A lysine sits among tyrosines on a sheet of the copper homeostasis protein, a lipoprotein from Bacteroides. This surface is the target for a 72-residue minibinder. All structures here are computed, and each change in binding is a model's assessment of the interface rather than a measurement.

Target sequence: MKKLLFLLALAAMVSCQQKTKDATAEGAAKDSTEAKLDPALGALQTKTFEGVLPAQGKGLRYTLTVKIQEKSDNGTYELLKTYIEGYEGKDLTYAQNGTVKTIHGTKADKNAIVWELTPEKNSEISYYQVENDKVIMLSQKMNKTPDWKKYVLSLKK

Starting binder: LEIRQERPNRGYVAYARELDEDEYIVDIINLEDDSFESYYASSPDEIADIIREKVDGVEVRVEGDVIIVSAR

The binder lays its strands across that lysine, the target's K81, and reaches the loops on either side. Each round makes replacements in the current lead, the best binder so far, and they carry forward only if the prediction improves.

## Round 1: Y15F and R17E

The binder's Y15 rests against target Q56, Y83 and G86, hydrogen bonding to the G86 backbone. Its strand neighbor R17 touches target L60 and hydrogen bonds to Y62 and Y83. What follows from removing a hydroxyl and reversing a charge?

Predicted binding is stronger, and both replacements carry forward. F15 keeps the ring contacts, while E17 bonds to Y62 and forms a salt bridge with K81. The binder's A16 also gains backbone pairing with Q56. An acid probably suits the lysine's surroundings better than arginine, though neither replacement is tested alone.

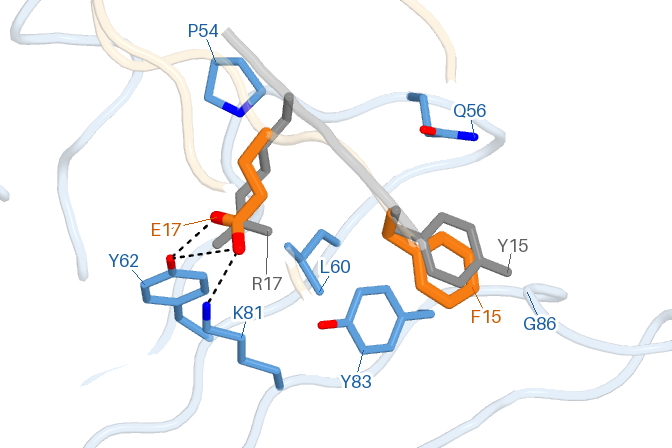
R17E and Y15F near target Q56, Y62, K81 and Y83, with the old binder laid onto the new pose, old side chains gray, new ones orange and target residues blue. The close-ups each come from a single predicted structure, whose polar contacts are dashed; only those that persist from model to model count as bonds in the text.

## Round 2: F15M and S38Y

The binder's F15 lies against target Q56, Y83 and G86. On the fourth strand, S38 hydrogen bonds to target K81 and, through its backbone, to S123 and E124. How do a flexible methionine and a bulky tyrosine fare?

The predicted effect is negative. M15 loses G86, and Y38 trades the K81 bond for one to target Q96. Either change could be responsible.

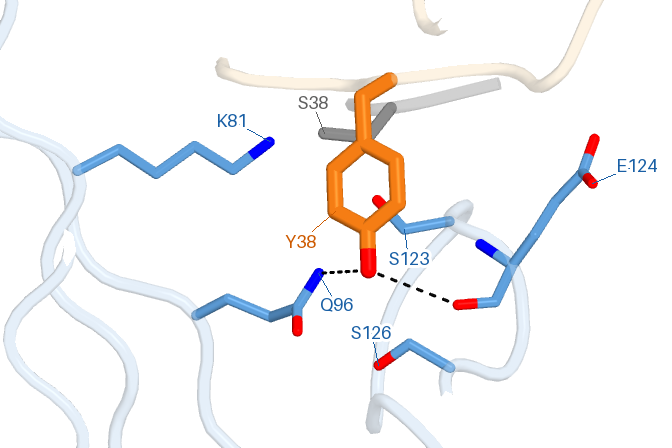
S38Y beside target K81, Q96, S123 and E124.

## Round 3: F36L and Y39R

On the binder's fourth strand, F36 contacts target K81, Y94 and A95, while Y39 only grazes N122 and E124. What happens when both rings go?

There is a predicted gain, and this variant becomes the current lead. L36 still meets K81 and Y94, and R39 forms a salt bridge with E124. The binder's Y40 adds a hydrogen bond to the backbone of target I125. The charge pair may help, but so may the leucine's fit.

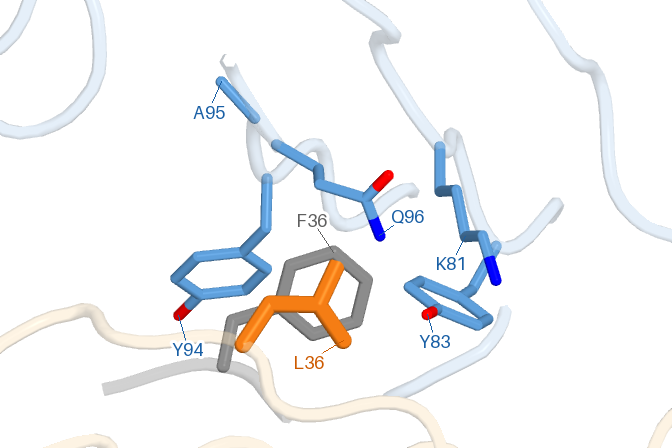
F36L beside target K81, Y94 and A95.

## Round 4: L19F and I67V

The binder's L19, on the second strand, nestles against target M137, S139 and Y151. Its I67 has no lasting contact with the target. Does this patch suit a larger hydrophobic group?

Predicted binding weakens. F19 reaches target L138 and T145 as well, so the added contacts do not explain the result. The ring may fit less comfortably than leucine, although I67V could also matter.

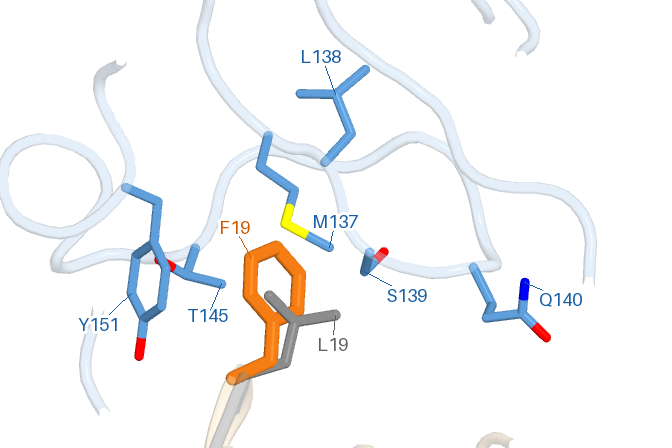
L19F among target M137, L138, T145 and Y151.

## Round 5: A16Q and D27T

The binder's A16 bonds to target Q56 through its backbone. On the third strand, D27 makes a salt bridge with target K81 and a hydrogen bond to Y83. What do neutral polar side chains do here?

They bring a large predicted loss. Q16 preserves the backbone bonds and T27 still bonds to Y83, but the salt bridge disappears, and the binder's L36 and S38 also lose K81. Removing the charge beside that lysine is the likelier cause.

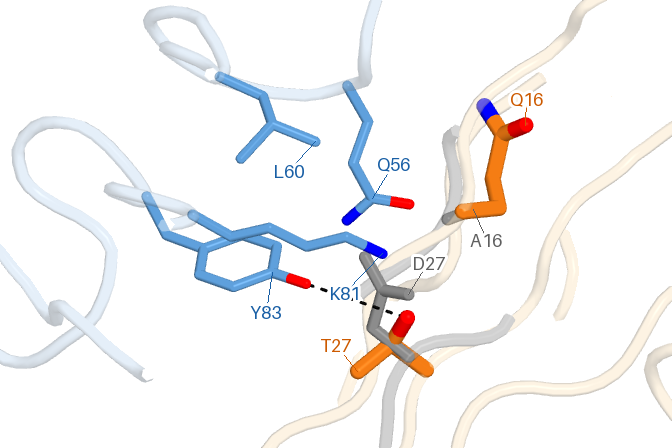
D27T and A16Q with target Q56, K81 and Y83.

## Round 6: F15M and R39L

In the current lead, F15 touches target Q56, Y83, G86 and L92, and R39 pairs with target E124. How much do the ring and the charge matter?

Predicted binding is about the same, so the current lead stays. M15 loses G86 and L92, though the binder's V13 picks up L92. L39 touches E124 without a salt bridge, suggesting that the bridge from round 3 is dispensable.

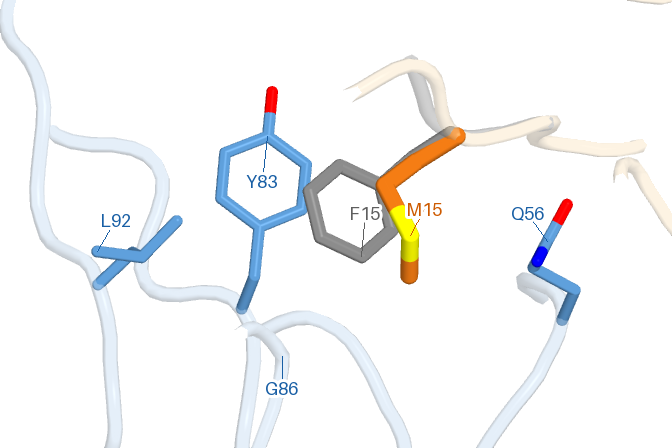
F15M beside target Q56, Y83, G86 and L92.

## Round 7: I3V and Y40R

On the binder's first strand, I3 makes a backbone hydrogen bond to target Q56. Its Y40 leans on target E124 and Q140 and bonds to the I125 backbone. Can valine and arginine take over?

The result is a predicted loss. V3 keeps its bond, and R40 retains the tyrosine's partners while adding hydrogen bonds to E124 and Q140. These contacts offer no clear explanation, although the binder's E18 loses its backbone pairing with target P54.

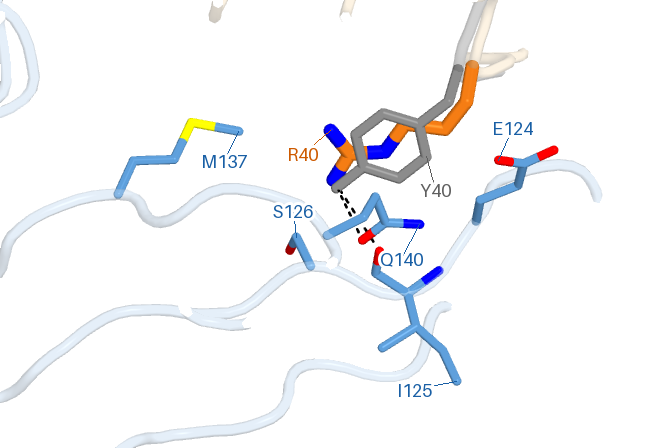
Y40R near target E124, I125 and Q140.

## Round 8: L31Y and S38N

The binder's L31 sits in a loop against target Y87, and its S38 offers a hydroxyl to K81. What comes of enlarging both?

Predicted binding is weaker. Y31 extends to target L92 and Y94, while N38 keeps its backbone bonds but loses K81. Asparagine may fit poorly beside the lysine, or the tyrosine may carry a cost of its own.

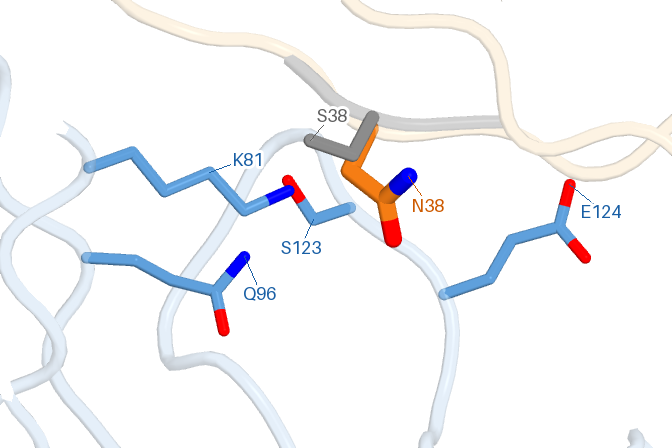
S38N with target K81, Q96, S123 and E124.

## Round 9: I3T and Y40L

The binder's I3 holds target Q56 by its backbone, and Y40 meets target E124, I125 and Q140. What if the first becomes polar and the second aliphatic?

The predicted effect is strongly negative, and the binder shifts on the target. T3 loses Q56, while L40 still touches E124 and Q140 but drops the I125 bond. Together with round 7, this suggests a preference for isoleucine at 3, tyrosine at 40, or both.

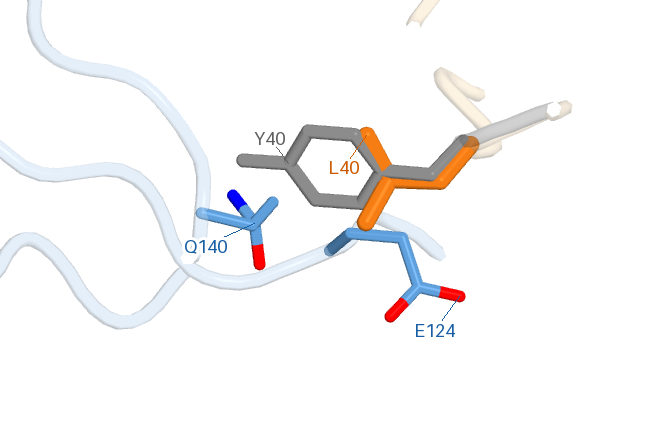
Y40L beside target E124 and Q140, with the old binder laid onto the new pose.

## Round 10: A16L and S38Y

The binder's A16 meets target Q56 through backbone bonds, and S38 bonds to target K81, S123 and E124. How does tyrosine at 38 fare with a different companion?

Predicted binding hardly changes, and neither replacement is kept. L16 adds contact with Q56, and Y38 again swaps K81 for target Q96. The serine's bond to the lysine therefore seems replaceable, perhaps when other contacts compensate.

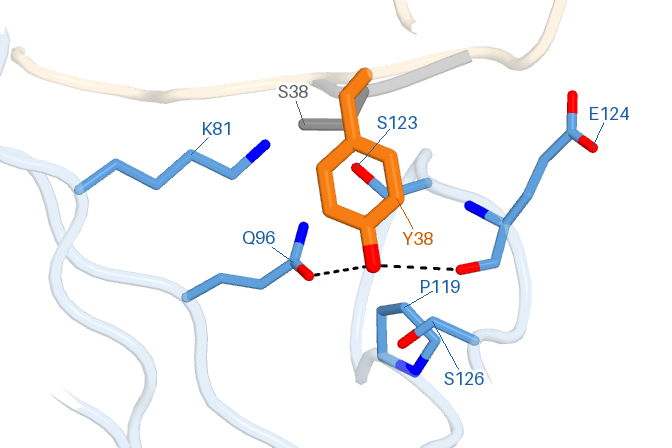
S38Y among target K81, Q96, S123 and E124.

## Round 11: E23K and D27A

On the binder's third strand, E23 touches target S139 and bonds to the Q140 backbone, while D27 engages K81 and Y83. What happens without these acids?

Predicted binding is far weaker. Neither new residue keeps a stable hold on the target, the binder moves, and its A16 loses the bonds to Q56. The parallel with round 5 points toward D27, though E23K may contribute.

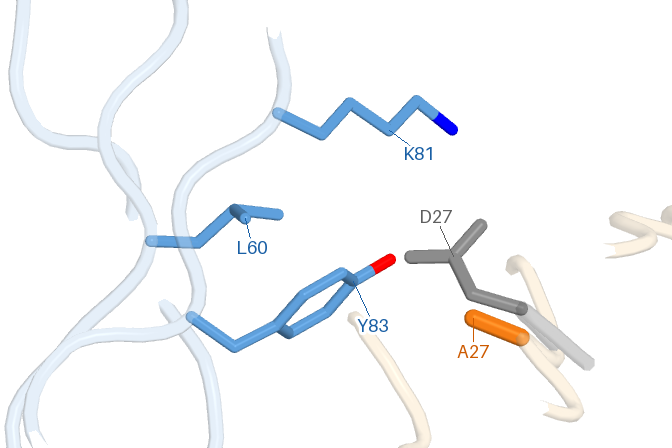
D27A near target L60, K81 and Y83.

## Round 12: E2S and E23T

The binder's E2 only brushes target Q56, while E23 reaches target S139 and Q140. Do shorter, uncharged residues make a difference?

The predicted effect is about neutral, leaving the current lead in place. S2 settles against Q56, and T23 falls out of contact. Position 23 thus appears tolerant, strengthening the suspicion that D27A drives the loss in round 11.

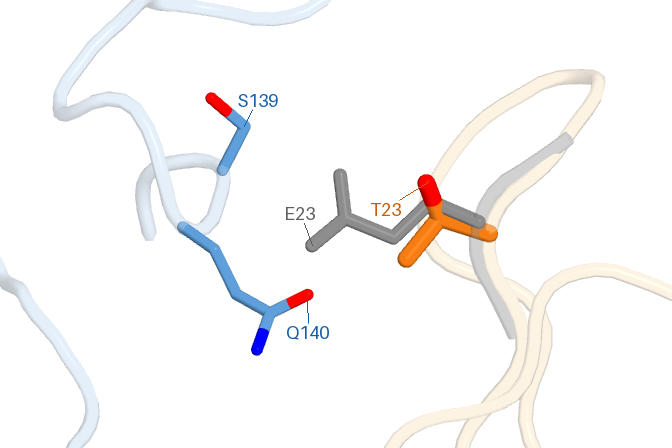
E23T near target S139 and Q140.

## Round 13: L19N and S38T

The binder's L19 covers target M137, S139 and Y151, and S38 bonds to K81. What do an amide at 19 and an extra methyl at 38 bring?

A large predicted loss follows. T38 keeps the serine's bonds, but N19 retains only Y151, and the binder's A16 parts from target Q56. A polar group on a largely hydrophobic patch is the more plausible cause, though the two replacements are not separated.

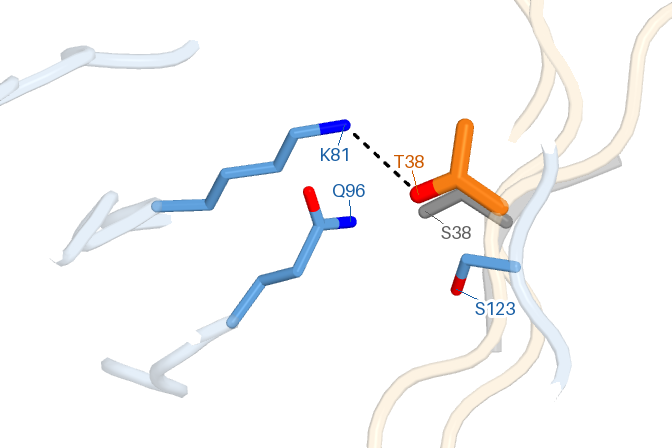
S38T beside target K81, Q96 and S123.

## Round 14: I3Q and D34H

The binder's I3 bonds through its backbone to target Q56, and D34, on the fourth strand, touches target Y94. How do glutamine and histidine compare?

They weaken predicted binding. H34 gains a hydrogen bond to Y94, but Q3 loses contact, the binder repositions, and its E18 no longer pairs with target P54. Isoleucine may help seat the strands against this target loop.

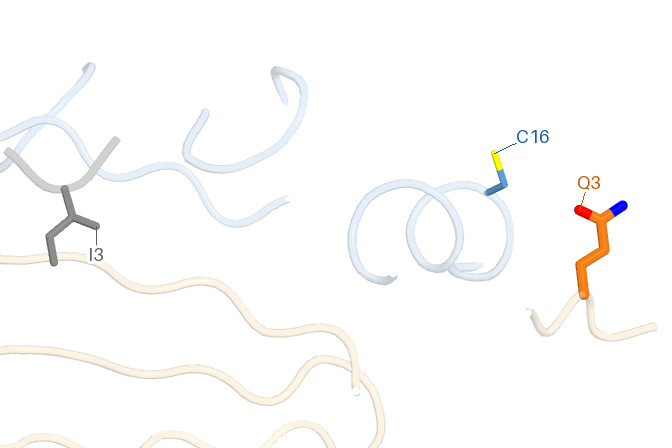
I3Q with target C16, the old binder laid onto the new pose.

## Round 15: F15M and L19F

The binder's F15 sits by target Q56, Y83, G86 and L92, and L19 by M137, S139 and Y151. What if the strand carries its ring at 19 instead of 15?

The predicted effect is negative. M15 gives up G86 and L92, while F19 spreads onto target L138 and T145. Since F15M is tolerated in round 6 and L19F accompanies a loss in round 4, suspicion falls mainly on F19.

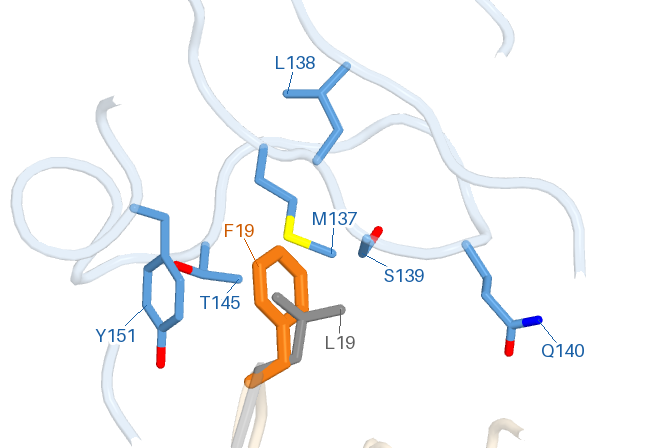
L19F beside target M137, L138, T145 and Y151.

## Round 16: D27N and D34F

The binder's D27 bonds to target K81 and Y83, and D34 rests on Y94. Can a similarly shaped amide and an aromatic ring stand in?

Predicted binding comes out weaker. F34 still touches Y94, but N27 only skims target L60 and K81, losing both the salt bridge and the Y83 bond. Because asparagine nearly matches aspartate in size, charge is probably what position 27 supplies.

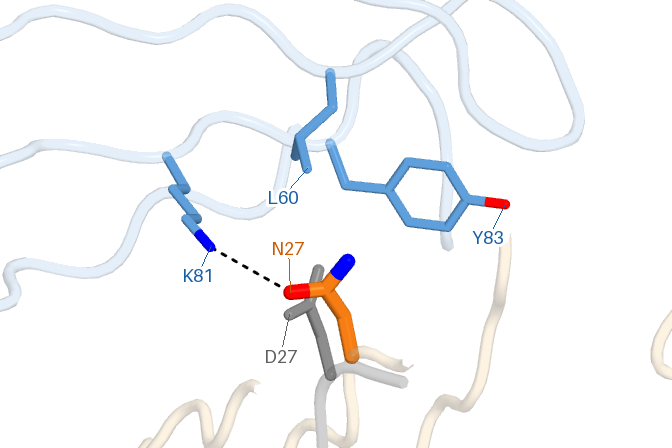
D27N near target L60, K81 and Y83.

## Round 17: I3T and E17W

The binder's I3 bonds to target Q56, while E17 touches target L60, bonds to Y62 and pairs with K81. How does the interface respond to threonine and a broad indole ring?

It shows a predicted loss, with a shift in pose. T3 keeps Q56 and adds a side-chain bond to it. W17 lies against target A55 and L60 but abandons Y62 and K81, suggesting that hydrophobic bulk is a poor substitute for those polar links.

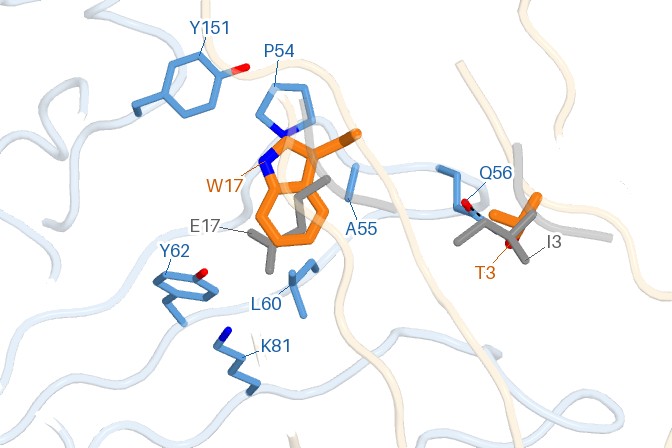
E17W and I3T with target A55, Q56, L60, Y62 and K81.

## Round 18: F15N and E17W

The binder's F15 spans target Q56, Y83, G86 and L92, and E17 links Y62 with K81. Does tryptophan fare differently with a smaller residue at 15?

Again, predicted binding is weaker. N15 touches only Y83, W17 misses Y62 and K81, and the strand loses its backbone pairing with target P54 and Q56. The missing glutamate is a likely factor, possibly compounded by the missing phenyl ring.

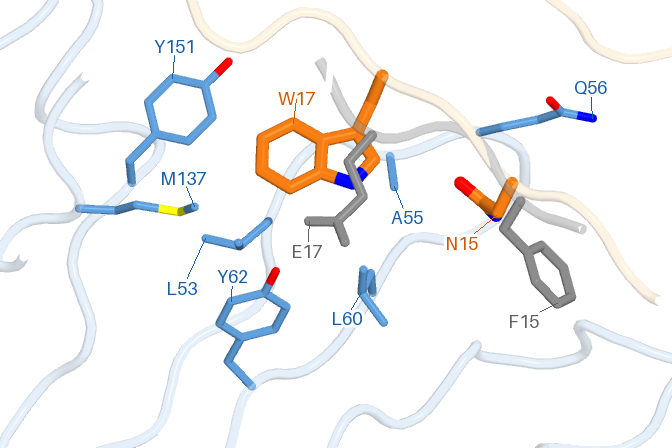
E17W and F15N near target A55, Q56, L60 and Y62.

## Round 19: L36A and E37G

The binder's L36 contacts target K81 and Y94, and E37 touches target N122. What does trimming both side chains do?

Predicted binding stays roughly level, so the current lead remains. A36 keeps Y94, G37 makes only glancing contact, and the backbone pairing of the binder's S38 moves from target E124 to N122. Neither larger side chain appears essential.

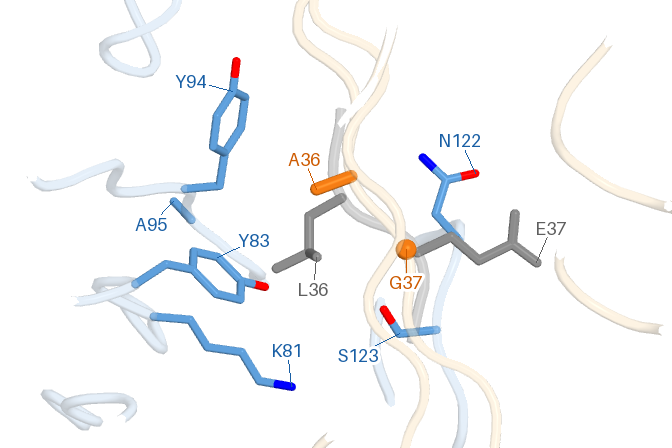
L36A and E37G with target K81, Y94, N122 and S123.

## What the predictions favor

The best design comes from round 3 and carries Y15F, R17E, F36L and Y39R. Its predicted binding is far stronger than that of the starting binder, and its interface is modelled with confidence.

Final binder: LEIRQERPNRGYVAFAEELDEDEYIVDIINLEDDSLESRYASSPDEIADIIREKVDGVEVRVEGDVIIVSAR

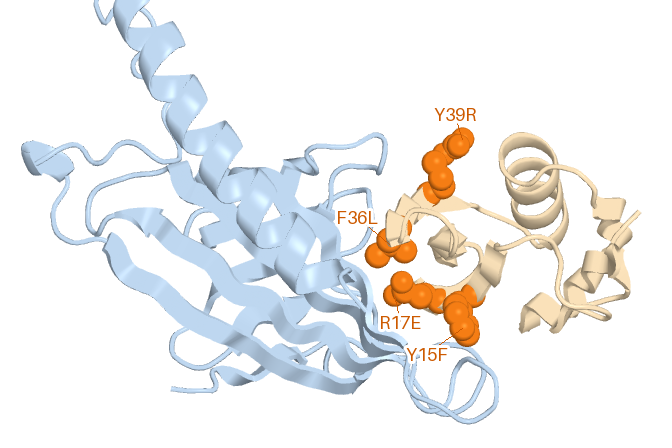
The whole final complex, with the target pale blue, the binder pale orange and side chains that differ from the start shown as orange spheres.

Above all, the predictions favor acids at binder positions 17 and 27, where they pair with the target's K81 and hydrogen bond to its Y62 and Y83. Every variant that removes either acid has weaker predicted binding. Around this center, they favor a medium-sized hydrophobic residue, leucine, at 19 against target M137 and Y151. Backbone bonds tie binder positions 16 and 18 to target Q56 and P54, and position 38 to target S123 and E124.

Because replacements come in pairs, the finer preferences are less certain. The binder's I3 and Y40 are worth keeping, as are a hydrophobic residue at 15 and serine as a default at 38. Positions 2, 23, 36, 37 and 39 appear more forgiving. The predictions argue against neutralizing the acids beside the target's lysine, making position 19 polar or aromatic, and adding bulk merely to touch more of the target.